# Side-chain chemistry of a minibinder against a Rhodococcus hydrolase

An exposed strand edge flanked by largely nonpolar helix surfaces poses a double chemical problem: a partner must satisfy polar backbone groups while fitting its side chains against the surrounding hydrocarbon. Here the site belongs to an alpha/beta fold hydrolase from Rhodococcus rhodochrous, and the partner is an 82-residue minibinder. Every structure and outcome below comes from computation, not from an assay.

Target sequence: IKPETVHRETFRYGWRATEQQLLSYIEQCVREAETDWLNAGSRPELVRAVMRRTFLRCSDTLYERRPSLDEIAVVSAPDSHAAIYPSVDLYTHLRCPITFVLPDRGFYAQRRDEVQTLVDAAANRELVEISANHNVPMTHPAELAAIVDDVVRRHS

Starting binder: SDDNSVFLVVVLMPDGSSLVFIIVKHKGKYYLIPFFVPPDEESYKRFMKILRKILKKLEDDDEDDDDFFSFFSSFGSFFFLS

This is the structural model for those sequences.
Amino acid sequence: IKPETVHRETFRYGWRATEQQLLSYIEQCVREAETDWLNAGSRPELVRAVMRRTFLRCSDTLYERRPSLDEIAVVSAPDSHAAIYPSVDLYTHLRCPITFVLPDRGFYAQRRDEVQTLVDAAANRELVEISANHNVPMTHPAELAAIVDDVVRRHS
Amino acid sequence: SDDNSVFLVVVLMPDGSSLVFIIVKHKGKYYLIPFFVPPDEESYKRFMKILRKILKKLEDDDEDDDDFFSFFSSFGSFFFLS
Repeated sequence: IKPETVHRETFRYGWRATEQQLLSYIEQCVREAETDWLNAGSRPELVRAVMRRTFLRCSDTLYERRPSLDEIAVVSAPDSHAAIYPSVDLYTHLRCPITFVLPDRGFYAQRRDEVQTLVDAAANRELVEISANHNVPMTHPAELAAIVDDVVRRHS
Repeated sequence: SDDNSVFLVVVLMPDGSSLVFIIVKHKGKYYLIPFFVPPDEESYKRFMKILRKILKKLEDDDEDDDDFFSFFSSFGSFFFLS
């Protein structure tokens, strides 16, 4: 499946919608995030506000979801010569709390000890493993949402 | 005190990329910015510039919530890679 198909069909970048259509879509996103967002009662309003600002009026009756498909394609194009690199090393300079989410199978399973060592090297880092072998947001959205919600609760 | 703060949830993707949820606590409210970081040094540098701008904005407590919200909303779309 090509990246631009996912960007257009799953994320709806560049989608032109009436106000009624964008509001329906936003409410769908709020419902899908309910286990993530409703523990404090105020989080649905945050989701609505953030999502609403991603739509800009483009005519008297239509709004376009930002970013456009062309903009995302430019930003999301990977360097074809880049080495595959464990992302944990990129974040080791940060002092804020960081929760790393690691699939327990696939590419990173063979590097779990390396990831764990980097996590254990600083108190601001923690590791959560998920039983998955690739694209966690697409295969385990509810489990990922629960992890995010737990991080928010623990730092309230 | 009413502390502003930033938290990260970093999903390590099989191709070496990251899906980063930047969670911002600002004046008792929580904001979530999903951000996709491809597995190359230039994309990481761009991500770090954005993160540093967010951190600086939190320190500059200028009392203009509309400016903060407008800045924050420019990042307000989910990215999921395939």

Initially, the binder's first strand pairs through L8, V10 and L12 with the backbone of target P97, T99 and V101. Each candidate makes one substitution in the running best, and only improvements are carried forward.

## 1. F to Y at position 21

Substituting Y for F at position 21 lowers predicted affinity. In the binder's second strand, F21 rests against target L144 and V148, whereas Y21 keeps only L144 in a shifted pose. The added hydroxyl probably suits this nonpolar patch poorly.

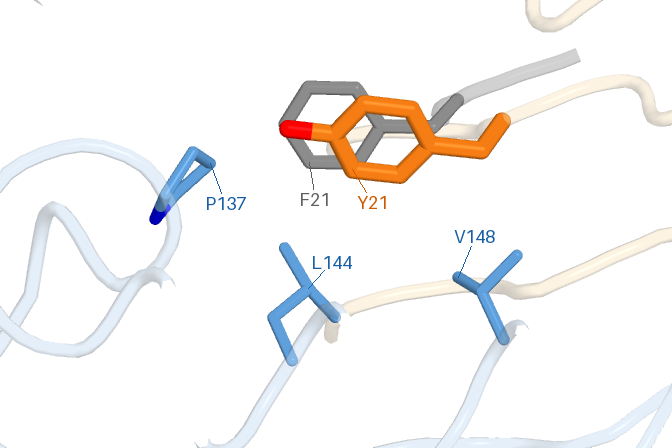
F to Y at position 21, with the old side chain gray, the new one orange, and target P137, L144 and V148 blue. Throughout, dashed lines are the polar contacts of just the one model drawn; the discussion ignores those that don't recur across predictions.

## 2. L to E at position 55

With L to E at position 55, predicted affinity is higher, and this candidate becomes the running best. Neither side chain at this first-helix position touches the target consistently. The pose moves, but the contacts do not explain the gain.

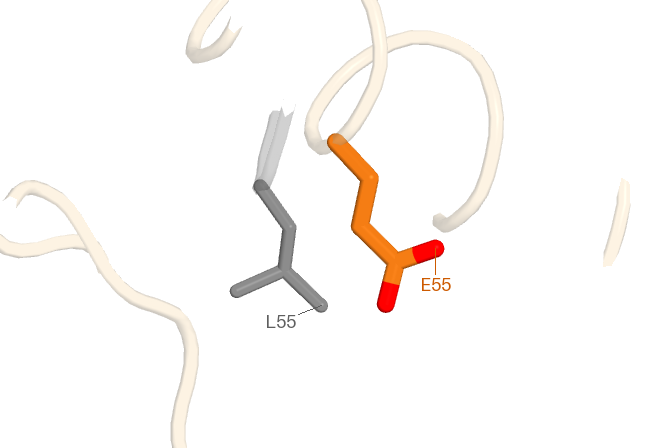
L to E at position 55, with no target residue near enough to draw.

## 3. E to L at position 42

E to L at position 42 leaves predicted affinity about the same. The first-helix glutamate has no stable partner, while leucine meets target D79. A nonpolar group probably gains little beside a carboxylate.

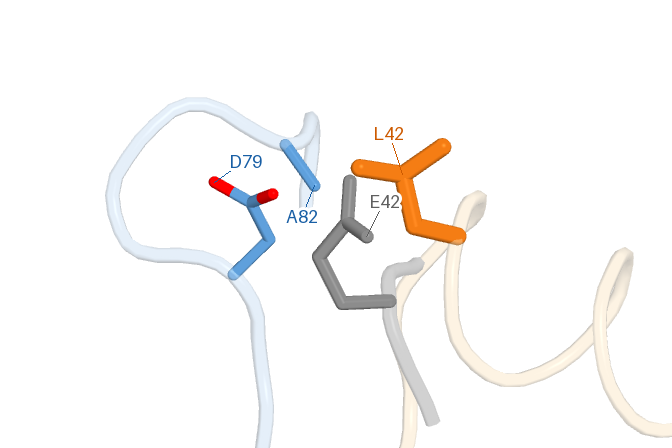
E to L at position 42, beside target D79 and A82.

## 4. F to L at position 80

Changing F to L at position 80 has little effect on predicted affinity. Neither residue in this binder loop holds a lasting target contact, so the ring appears dispensable.

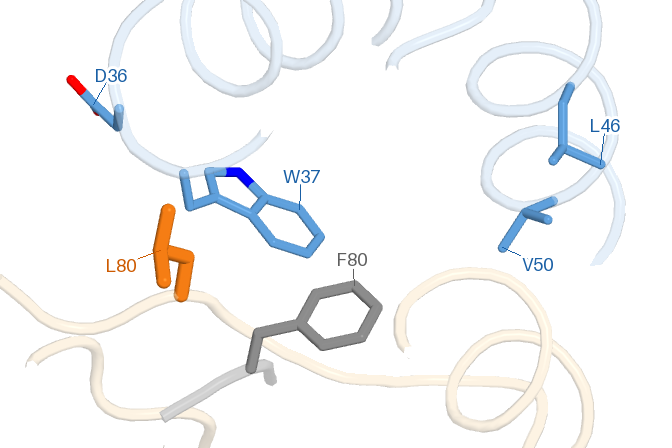
F to L at position 80, with target D36, W37, L46 and V50.

## 5. R to E at position 46

After R to E at position 46, predicted affinity is essentially unchanged. The first-helix arginine lies against target S76 and hydrogen-bonds to its backbone. Glutamate loses both interactions, suggesting that they contribute little.

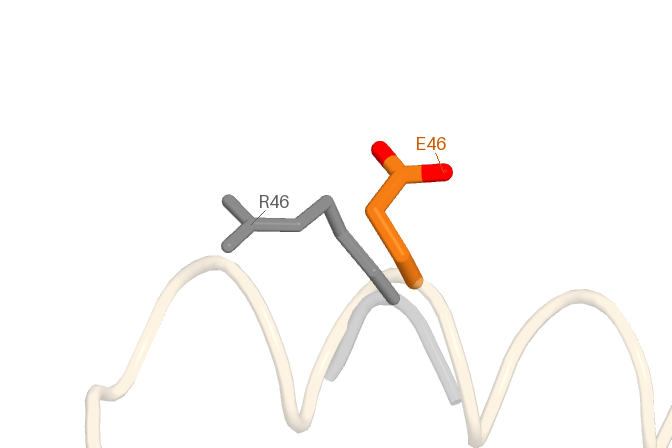
R to E at position 46, with the old binder overlaid on the new pose and no target residue within drawing range.

## 6. F to P at position 36

F to P at position 36 yields similar predicted affinity. This third-strand residue trades target V6 for V75 as the binder moves, and binder P38 also reaches V75. These gains may offset first-strand contacts lost with target L144 and V148.

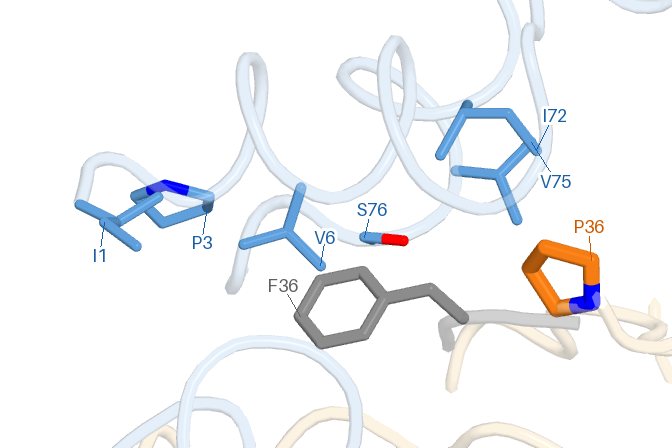
F to P at position 36, among target residues including V6, I72 and V75.

## 7. V to L at position 20

For V to L at position 20, predicted affinity is far lower. The second-strand valine sits against target Y91, which leucine only grazes. The pose shifts, and binder S18 and Y44 also lose their packing against that ring. The longer side chain seems to disrupt a close fit around Y91, which new contacts elsewhere do not make up for.

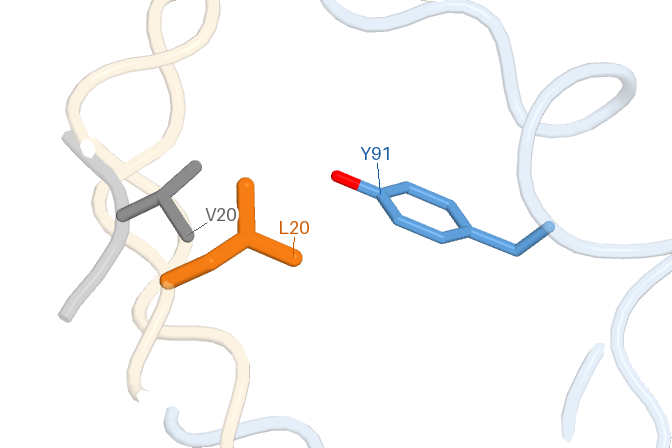
V to L at position 20, next to target Y91.

## 8. L to W at position 12

L to W at position 12 makes predicted affinity much lower. Leucine nestles among target V88, F100, L102 and Y108 while its backbone pairs with V101. Tryptophan reaches other residues and hydrogen-bonds to target Y91, but loses V88, L102 and the backbone pairing. Binder S18 and V20 also stop packing against Y91. The bulky indole probably pushes the strand out of place.

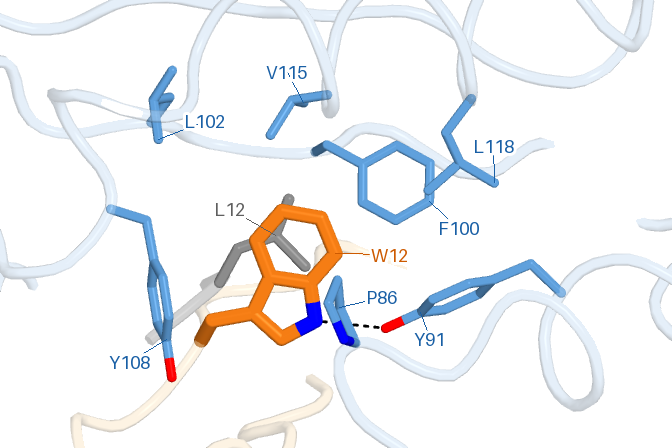
L to W at position 12, with target residues including Y91, F100, L102 and Y108.

## 9. F to K at position 80

With F to K at position 80, predicted affinity stays roughly level. Like phenylalanine and leucine, lysine finds no persistent target partner, which may be why this loop tolerates a charge.

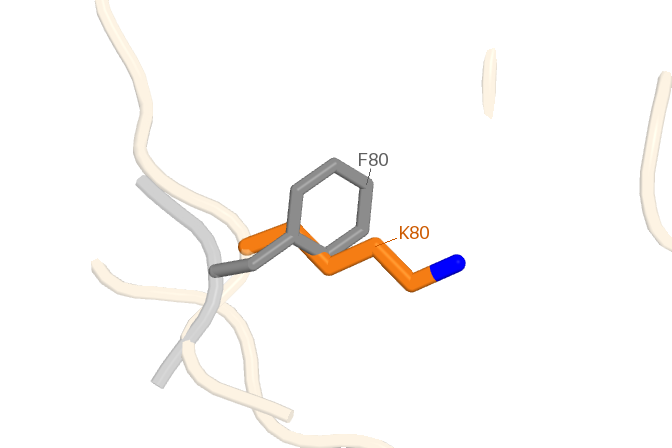
F to K at position 80, with the old binder placed on the new pose and no target residue close enough to show.

## 10. L to H at position 12

The substitution of L to H at position 12 gives far lower predicted affinity. The complex cannot be modelled with confidence, so its contacts are unknown. Polar histidine is plausibly a poor match for the largely hydrophobic pocket that leucine fills. Together with the tryptophan result, this suggests that both shape and nonpolar character matter here.

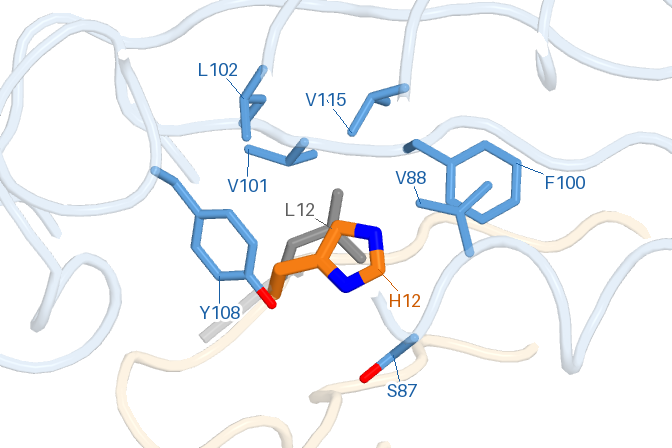
L to H at position 12, overlaid on the earlier design's pose near target V88, F100, L102 and Y108.

## 11. I to V at position 50

I to V at position 50 makes little difference to predicted affinity. The first-helix isoleucine only brushes target V75, so the shorter valine, which has no regular contact, apparently gives up little.

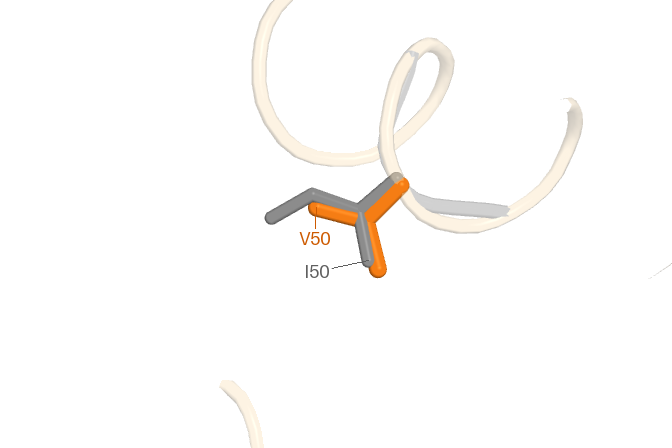
I to V at position 50, with the old binder superposed on the new pose and no target residue near enough to appear.

## 12. L to F at position 51

Following L to F at position 51, predicted affinity is comparable to that of the running best. This first-helix position keeps target L94 and adds C96. The shifted pose gains and loses contacts elsewhere, perhaps cancelling any benefit from the larger ring.

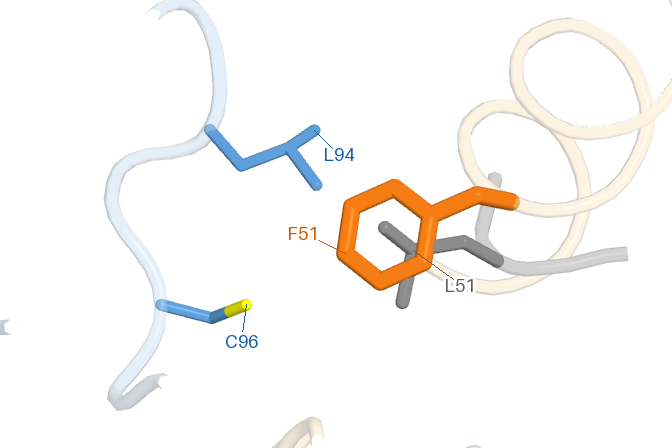
L to F at position 51, beside target L94 and C96.

## 13. F to W at position 36

F to W at position 36 leaves predicted affinity much as it was. Phenylalanine touches target V6, whereas tryptophan merely skims R66. As with proline, losing the V6 contact seems to cost little.

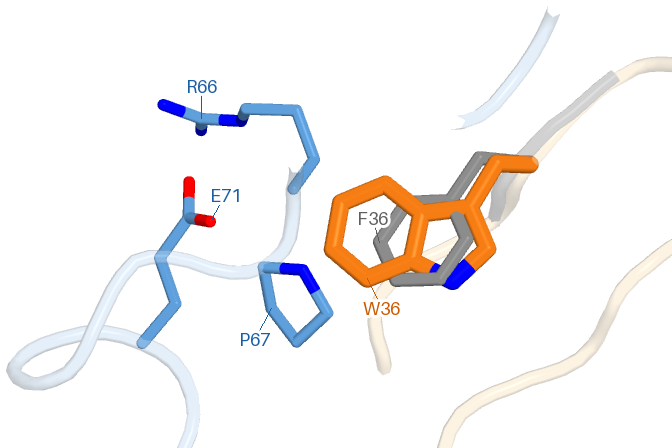
F to W at position 36, with the old binder laid over the new pose near target R66, P67 and E71.

## 14. S to H at position 18

S to H at position 18 brings higher predicted affinity and joins E55 in the running best. From the second strand, serine reaches only target Y91, while histidine both hydrogen-bonds to and lies against S87, Y91 and Y108. Its polar ring appears well suited to this cluster of hydroxyls. The pose also shifts, adding backbone hydrogen bonds from binder P14 and G16 to target F107 and Y108, respectively, which may contribute.

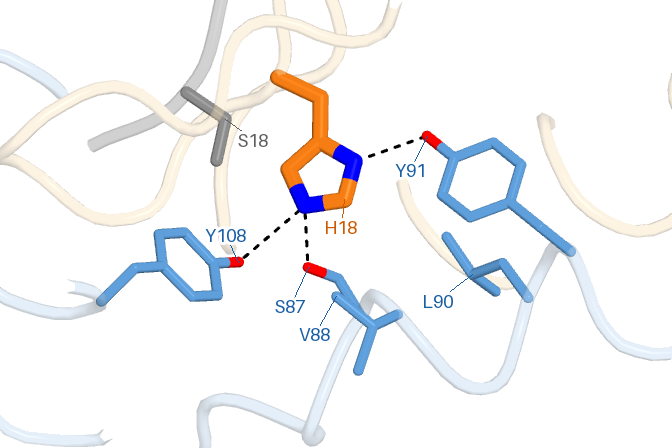
S to H at position 18, with target residues including S87, Y91 and Y108.

## 15. F to P at position 7

With F to P at position 7, predicted affinity is lower. The first-strand phenylalanine spans target P97 and V152, but proline touches only H155. Lost aromatic packing is a likely cause, and proline may also constrain the backbone just where strand pairing begins.

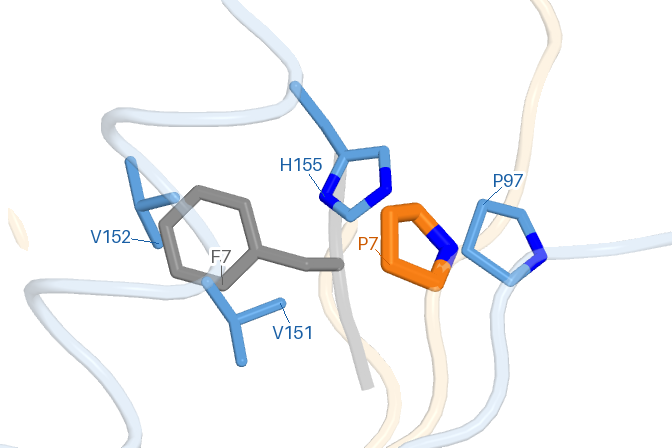
F to P at position 7, near target P97, V151, V152 and H155.

## 16. M to L at position 48

M to L at position 48 produces no clear change in predicted affinity. Both side chains lean on target L90 from the first helix, and either seems to supply adequate nonpolar surface.

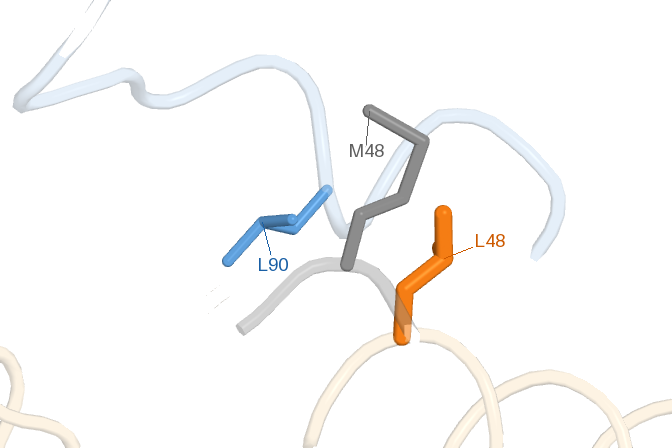
M to L at position 48, alongside target L90.

## The resulting design and the target's preferences

The best design overall is candidate 14, combining L to E at position 55 with S to H at position 18. Its predicted affinity is far higher than that of the starting binder, and its interface is modelled with confidence.

Final binder: SDDNSVFLVVVLMPDGSHLVFIIVKHKGKYYLIPFFVPPDEESYKRFMKILRKIEKKLEDDDEDDDDFFSFFSSFGSFFFLS

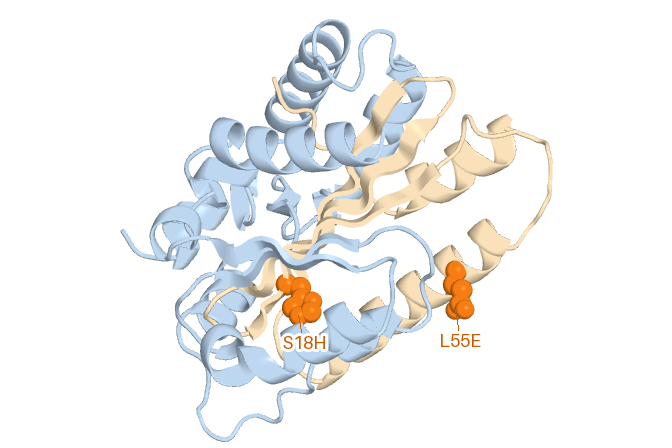
The final complex, with the target pale blue, the binder pale orange, and the substituted side chains H18 and E55 as orange spheres.

The predictions favor a binder that pairs with the target's strand through positions 8, 10 and 12 and surrounds target Y91. Position 12 is best served by leucine, whose compact nonpolar side chain outperforms tryptophan and histidine. Position 18 benefits from histidine, a polar ring that bridges target S87, Y91 and Y108. At position 20, the small valine is strongly preferred to leucine, although that comparison predates H18 and V20 is not among the final contacts.

On the flanks, the predictions favor phenylalanine at binder position 7, against target P97 and V152, and at position 21, against target F11 and L144. Glutamate is preferred to leucine at position 55 and touches target H93 in the final model, though its original benefit remains unexplained. Binder positions 36, 42, 46, 48, 50, 51 and 80 tolerate the substitutions tried without improving. The changes to avoid all lie in the first two strands: proline at 7, a hydroxyl on the ring at 21, extra bulk at 12 or 20, and a polar ring at 12.